User: The target is a DUF2190 family protein from an unclassified Bradyrhizobium, possibly just one domain of it.

Target sequence: MRSMLSKGRNLTVPAITTAVVGGQAVKYGSLFGIIEADTAVGDDAVLVRNGVFSDQPKDTAAAWTFGDVIYWDDTAKKFTKTATNNLRVGYAVAAALQADTMGTVVLGVDTV

Starting minibinder: SMERIAELISKIIPAIQIANYFRDMANSGELDSKEEYEEAMSFYKEARKSLRKAIEALIEELNS

Modelled complex:
């Protein structure tokens, strides 16, 4: 997983109930981020809330271009451009073809 | 058309937000390496390019 962190904050999610791997995007209730390192059931996971993340799962509904608004589909476990029923999480920062199954996102970008 | 104008405006705001994010990161003094600084600046430049393209397309649309 490639990550370039801003001054944002990581969160500790205690005693997780489903094992996760480093680089995995997860939604814990209203919290969203990228798992920092492989974490077993019962251990505390570190959730990285901002930065640039490559090789993230992308749905095949549309191509991405730089600056597209990106959402998380928690049912499909994929990033998407489809807004309906999905959590807004960031922006695409690299082009991806419609059929590509991976993409690059920046998470935690605040409006100024 | 007004729909095209709205679409182009909708591209401008994300480009600004992304550019600000990476400029602030590059200028923070908290990056650990020259490689990280150069990577942040590369994303900043890409966001500026996206912004310029959207603005140029908008001007062209308004002049048509």
């Amino acid at each position: 997983m490639r990550s370039m962190l801003s001054k944002g904050r990581n969160l500790t999610v205690p005693a997780i109930t489903t094992a996760v791997v480093g680089g995995q995007a997860v939604k814990y209730g209203s919290l969203f981020g990228i798992i920092e390192a492989d974490t077993a059931v019962g251990d505390d996971a570190v959730l990285v809330r901002n930065g640039v993340f490559s090789d993230q799962p992308k749905d095949t509904a549309a191509a991405w271009t730089f600056g597209d608004v990106i959402y998380w589909d928690d049912t499909a476990k994929k990033f998407t451009k489809t807004a309906t029923n999905n959590l807004r999480v960031g922006y695409a920062v690299a082009a991806a073809l419609q059929a590509d199954t991976m993409g690059t996102v920046v998470l935690g970008v605040d409006t100024v | 058309s007004m729909e095209r104008i709205a679409e182009l405006i909708s591209k401008i705001i994300p480009a600004i937000q992304i550019a600000n994010y990476f400029r602030d990161m590059a200028n923070s003094g908290e990056l650990d390496s020259k490689e990280e600084y150069e990577e942040a600046m590369s994303f900043y430049k890409e966001a500026r390019k996206s912004l310029r393209k959207a603005i140029e397309a908008l001007i062209e649309e308004l002049n048509s």

What is the site like?

Advisor: Two binder helices face strands carrying the target's Val52, Tyr91 and Val106, and loops carrying its Leu5, Lys7, Phe66, Val93 and Val109. All structures and binding changes here are computed, not measured.

User: The first variant changes the binder's glutamate 39 to aspartate and alanine 40 to methionine. Neither helix 2 residue steadily touches the target. Is it a downgrade?

Advisor: Yes, a large predicted downgrade. The new residues make no steady contact either. Binder Met25 loses target Leu5, but the contacts hardly explain such a drop.

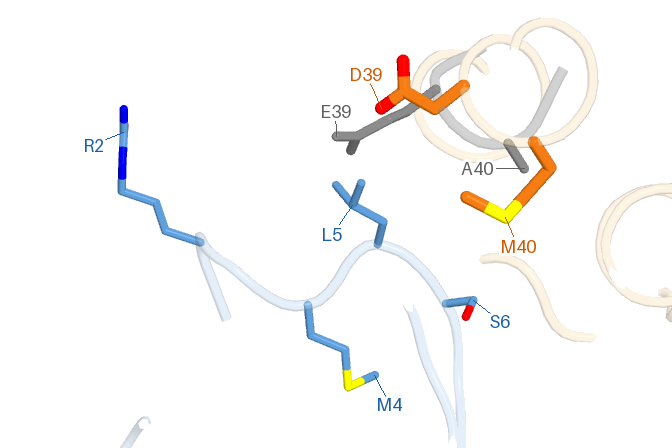
Glutamate 39 to aspartate and alanine 40 to methionine near target Met4, Leu5 and Ser6, with old side chains gray, new ones orange and target residues blue. The close-ups each come from a single predicted structure, whose polar contacts are dashed; the text follows the consensus of the predictions, so the two can differ.

User: Phe22, in helix 1, rests against target Val52 and Val106. Is the binder improved by phenylalanine 22 to glutamate?

Advisor: It appears not; predicted binding worsens sharply, and no reliable pose emerges. Burying a charge against two valines is probably costly.

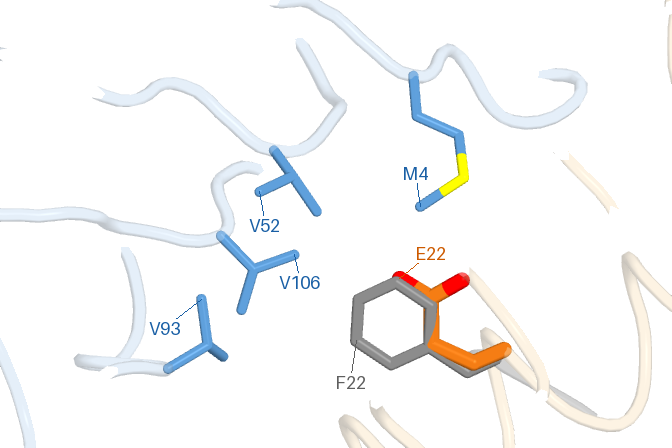
Phenylalanine 22 to glutamate, overlaid on the parent's pose, with target Val52, Val93 and Val106.

User: Gln17, also in helix 1, hydrogen-bonds to target Tyr91 and touches Thr111. Does glutamine 17 to arginine, with phenylalanine 22 to alanine, bring stronger binding?

Advisor: No, predicted binding weakens greatly, and the binder cannot be placed confidently. Alanine would leave the valines uncovered, though arginine may share the blame.

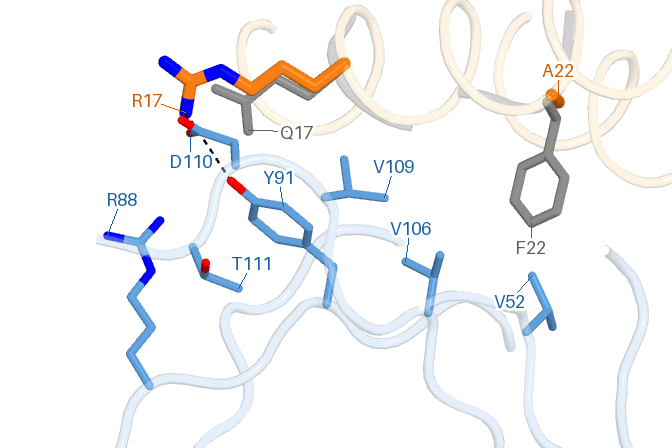
Glutamine 17 to arginine and phenylalanine 22 to alanine, with target Val52, Tyr91 and Val106.

User: Met25 in helix 1 meets target Leu5 and Ser6, while Ser50 in helix 2 meets target Phe66. Do methionine 25 to leucine and serine 50 to threonine represent an improvement?

Advisor: Yes, a predicted improvement, and this becomes the parent sequence. Leu25 lies against target Leu5 and Lys7, Thr50 keeps Phe66, and binder Tyr21 gains target Lys7 and Val112. The branched side chains may fit more snugly, but their contributions cannot be separated.

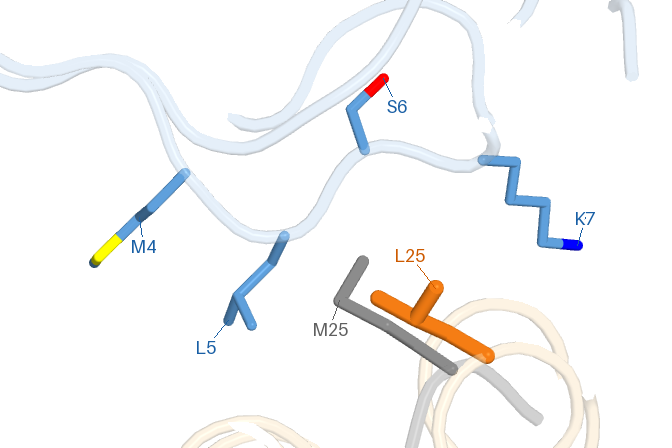
Methionine 25 to leucine, with target Leu5, Ser6 and Lys7.

User: Glu30, in the binder's loop, grazes target Lys7, and Ala47 in helix 2 sits against target Phe66. With glutamate 30 to methionine and alanine 47 to leucine, would binding suffer?

Advisor: Yes, it is predicted to suffer badly, with no dependable pose. Leucine may be too large beside Phe66, although neither mutation is tested alone.

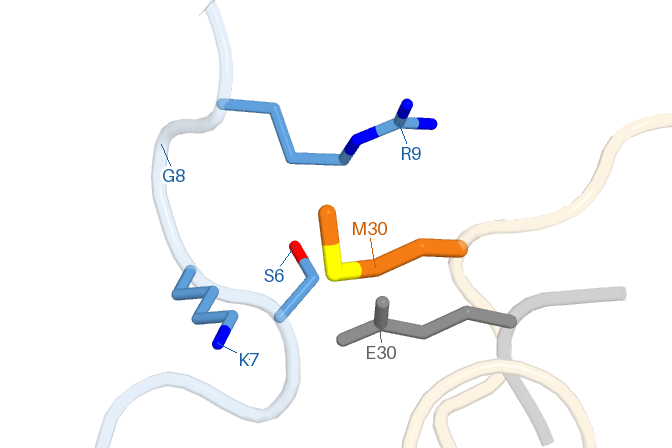
Glutamate 30 to methionine, with target Lys7 and Arg9.

User: Phe22 now touches target Leu5 as well as both valines, and the binder's loop residue Leu31 brushes Leu5. Where do phenylalanine 22 to tyrosine and leucine 31 to aspartate land relative to the parent sequence?

Advisor: Far below it in the predictions, without a trustworthy pose. Both add polar groups near greasy side chains, which may not compensate for the water they lose.

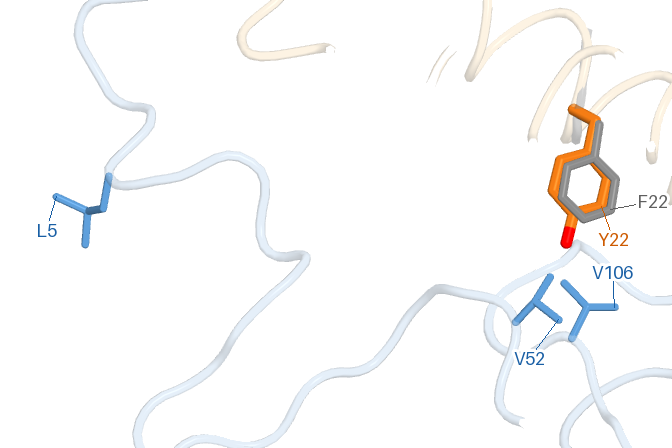
Phenylalanine 22 to tyrosine, with target Leu5, Val52 and Val106.

User: Phe43, in helix 2, contacts target Met4, Leu5, Val52 and Val93. Should phenylalanine 43 to tryptophan be considered a downgrade?

Advisor: Yes, a steep one as modelled. Trp43 keeps only the valines. Helix 1 picks up target Gly67, Val93 and Thr111, but its Tyr21 loses Lys7 and Val112. The larger ring probably shifts how the binder sits.

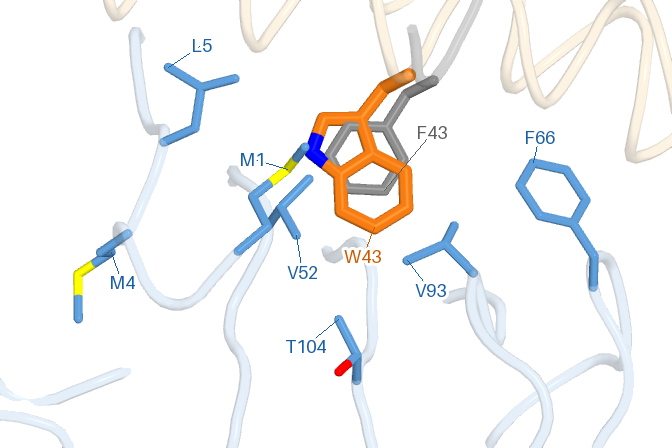
Phenylalanine 43 to tryptophan, with target Met4, Leu5, Val52 and Val93.

User: Tyr21, in helix 1, hydrogen-bonds to target Asn50 and the backbone of Leu5 and Gly51, and touches Lys7, Val106, Val109 and Val112. Is the binder improved by tyrosine 21 to proline?

Advisor: It appears not; computed binding is far worse and the pose is uncertain. Proline removes both ring and hydroxyl, and probably distorts the helix too.

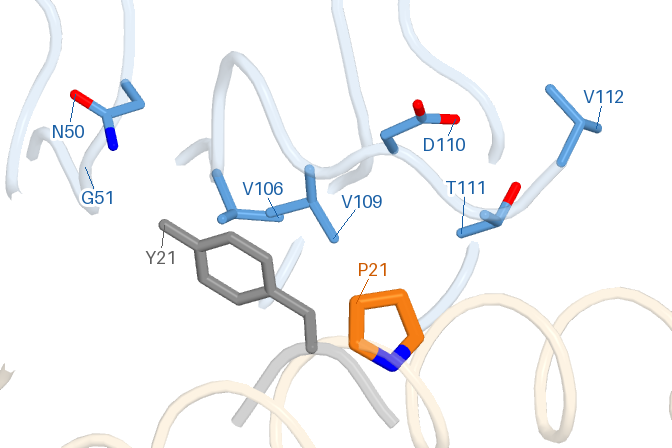
Tyrosine 21 to proline, with target Asn50, Gly51, Val106 and Val109.

User: Gln17 still bonds to target Tyr91, and Asp24 in helix 1 just reaches target Lys7. Do glutamine 17 to glutamate and aspartate 24 to proline strengthen binding?

Advisor: No, predicted binding weakens greatly. Glu17 keeps the bond, but Pro24 makes no steady contact. Binder Tyr21 and Leu25 lose target Lys7, and Tyr21 loses its bond to Leu5. Proline may disturb this end of the helix, though the added charge could also matter.

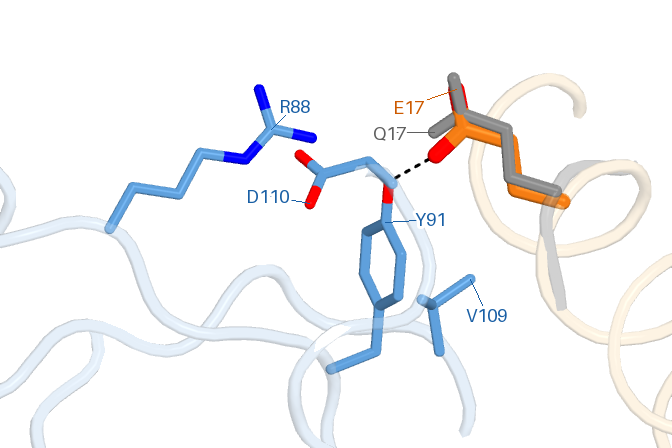
Glutamine 17 to glutamate, with target Arg88, Tyr91 and Asp110.

User: Pro14, in helix 1, leans on target Tyr91, which Gln17 hydrogen-bonds. Do proline 14 to serine and glutamine 17 to leucine represent an improvement?

Advisor: Yes, a predicted improvement, and both join the parent sequence. Ser14 keeps target Tyr91 and bonds to the Gly67 backbone, while Leu17 only skims Tyr91, Val109 and Asp110. Binder Lys11 now touches Gly67 and bonds to Thr65 and the Phe66 backbone. The pair may let the helix settle closer to that stretch of target.

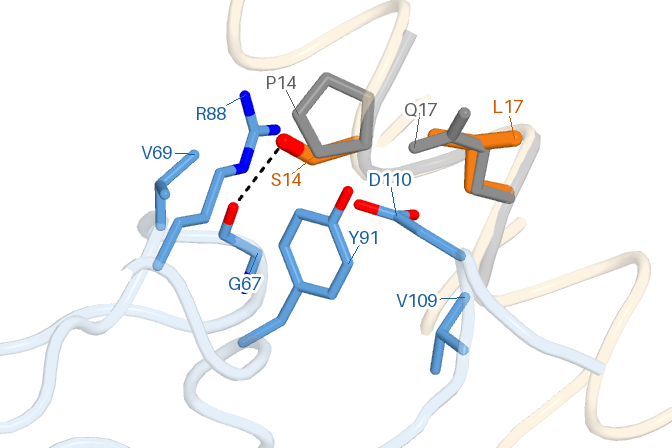
Proline 14 to serine and glutamine 17 to leucine, with target Gly67, Tyr91 and Val109.

User: Ser14 has those contacts with target Gly67 and Tyr91, and Glu39 now touches target Leu5. With serine 14 to asparagine and glutamate 39 to leucine, would binding suffer?

Advisor: Yes, it is expected to suffer. Leu39 keeps Leu5, and Asn14 bonds to target Arg88 and Tyr91, but it gives up Gly67, and binder Lys11 loses its new contacts. Serine's small size may suit this spot better, though the mutations are not separated.

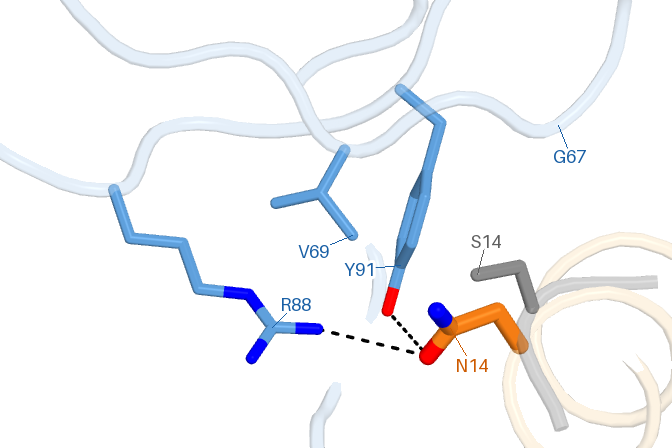
Serine 14 to asparagine, with target Gly67, Arg88 and Tyr91.

User: Phe22 covers target Val52 and Val106, and Leu31 lightly touches target Leu5. Where do phenylalanine 22 to leucine and leucine 31 to valine land?

Advisor: Below the parent sequence, by prediction. Leu22 scarcely reaches Val52, and Val31 has no steady partner. Both stay hydrophobic, so lost reach is the likely problem.

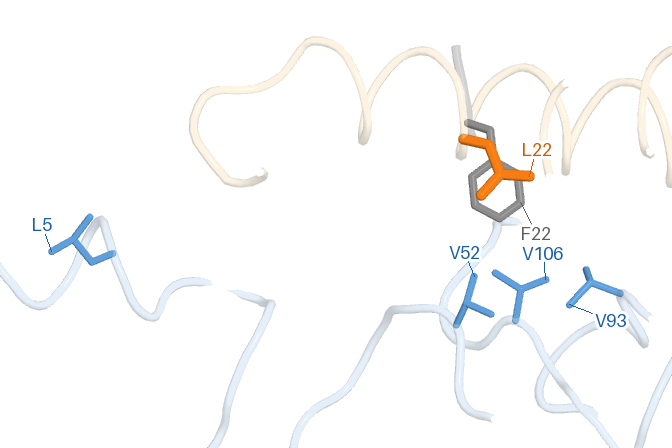
Phenylalanine 22 to leucine, with target Val52 and Val106.

User: Tyr21 bonds to target Asn50 and Gly51 and touches Lys7, Val106 and Val109, while Asp24 grazes Lys7. Are tyrosine 21 to arginine and aspartate 24 to glutamine a downgrade?

Advisor: Yes, a large predicted downgrade. Arg21 bonds to the target's Gly108 backbone and keeps only Val109, Gln24 has no steady contact, and binder Leu25 and Glu39 lose their partners. Arginine probably cannot replace a ring that both packs and positions a hydroxyl.

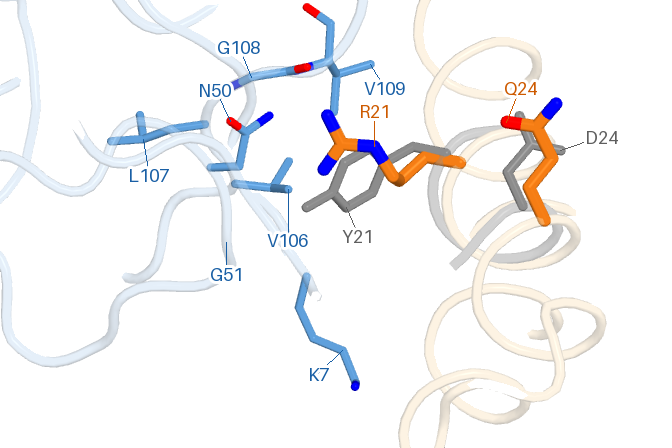
Tyrosine 21 to arginine and aspartate 24 to glutamine, with target Lys7, Asn50, Gly108 and Val109.

User: Phe43 meets target Leu5, Val52 and Val93, and Ala47 meets target Phe66. Is the binder improved by phenylalanine 43 to tryptophan with alanine 47 to valine?

Advisor: It appears not; modelled binding worsens sharply. Both keep their partners, and binder Asp32 gains a salt bridge to target Lys7, but binder Lys11, Tyr21 and Phe22 lose packing contacts. Extra bulk on helix 2 may displace helix 1.

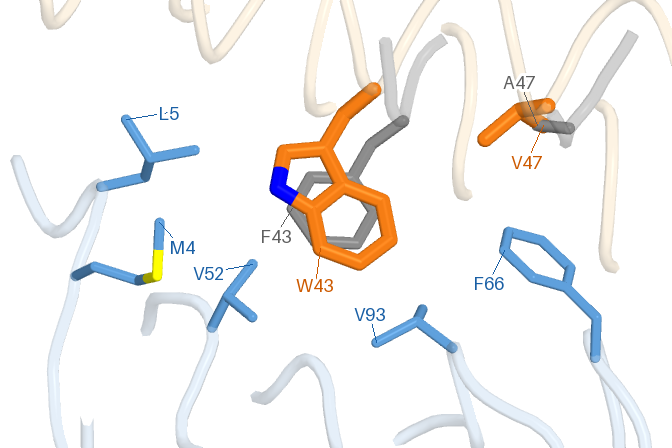
Phenylalanine 43 to tryptophan and alanine 47 to valine, with target Leu5, Val52, Phe66 and Val93.

User: In the binder's loop, Glu30 now forms a salt bridge with target Arg9. Does glutamate 30 to isoleucine bring stronger binding?

Advisor: Yes, stronger binding is predicted, and the parent sequence takes this mutation. Ile30 lies along target Lys7, and binder Leu31 settles onto target Leu5. Packing against lysine's carbon chain may be worth more than a salt bridge that water competes for.

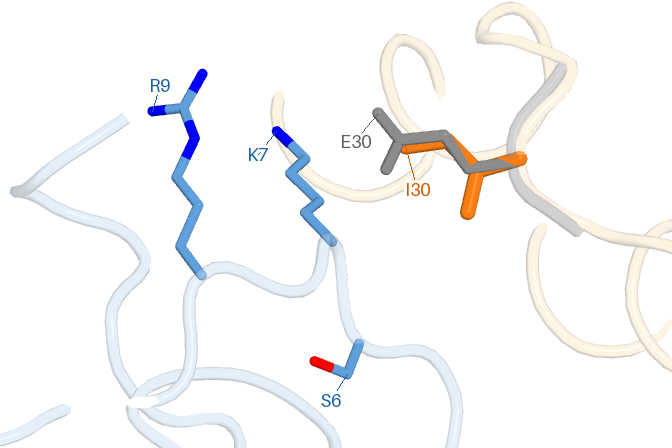
Glutamate 30 to isoleucine, with target Lys7 and Arg9.

User: Leu17 skims target Tyr91, Val109 and Asp110, and Thr50 rests on target Phe66. Do leucine 17 to glutamine and threonine 50 to tyrosine represent an improvement?

Advisor: No, a large predicted regression. Gln17 regains target Tyr91 and Thr111, and Tyr50 keeps Phe66, but binder Lys11 loses Thr65, Phe66 and Gly67. Tyrosine may crowd that region, or Leu17 may matter more than its light contacts suggest.

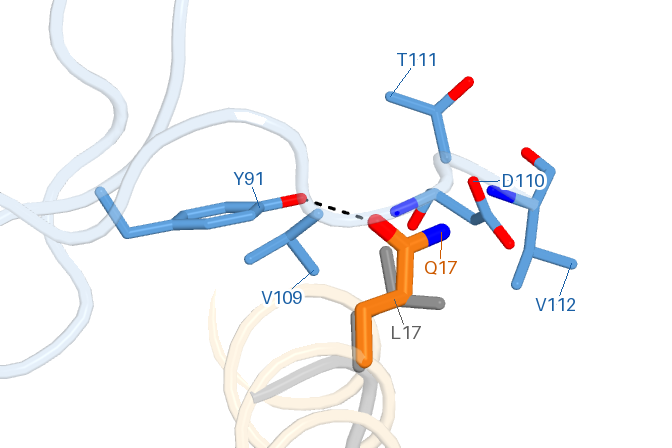
Leucine 17 to glutamine, with target Tyr91, Val109 and Thr111.

User: Ala47 sits against target Phe66. With alanine 47 to valine alone, would binding suffer?

Advisor: Yes, severely, according to the prediction. Val47 still touches Phe66, but binder Lys11 loses target Gly67, and Tyr21 loses Lys7 and its bond to Asn50. Space here seems tight, consistent with the earlier leucine and valine variants, and valine also favors helices less than alanine does.

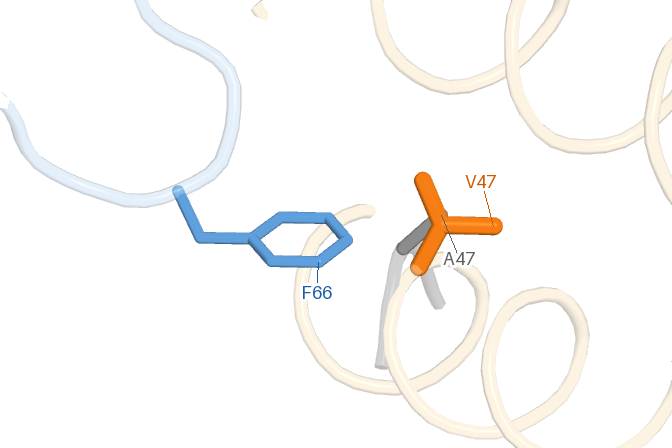
Alanine 47 to valine, with target Phe66.

User: Which design is best overall?

Advisor: The one carrying proline 14 to serine, glutamine 17 to leucine, methionine 25 to leucine, glutamate 30 to isoleucine and serine 50 to threonine. Its predicted binding is far better than the starting design's, and its modelled interface is confident.

Final sequence: SMERIAELISKIISAILIANYFRDLANSGILDSKEEYEEAMSFYKEARKTLRKAIEALIEELNS

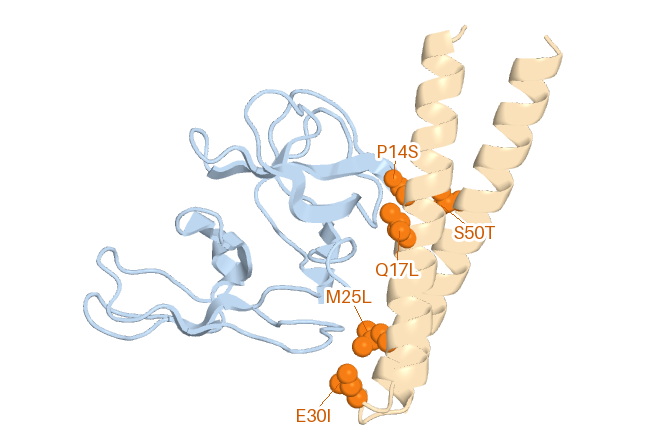
The final complex, with the target pale blue, the binder pale orange and side chains that differ from the start as orange spheres.

User: What does this target want from a binder?

Advisor: The predictions favor a closely fitted aromatic core. Binder Phe22 and Phe43 cover target Leu5 and Val52, reaching Val106 and Val93 respectively. Tyr21 adds a ring against target Val106 and Val109, plus hydrogen bonds to Asn50 and nearby backbone.

On one side, they favor branched hydrophobic residues at binder positions 25, 30 and 31, against target Leu5 and Lys7. On the other, they favor small Ala47 and Thr50 beside target Phe66, with Ile18 spanning Phe66 and Tyr91. Ser14, paired with Leu17, bonds to target Gly67, while binder Lys11 bonds to Thr65 and Phe66 and forms a salt bridge with Asp68.

They disfavor charge at 22, tryptophan at 43, extra bulk at 47 and replacing Tyr21. Smaller or more polar residues at 22 and proline at 24 also look risky, though that evidence comes from paired mutations.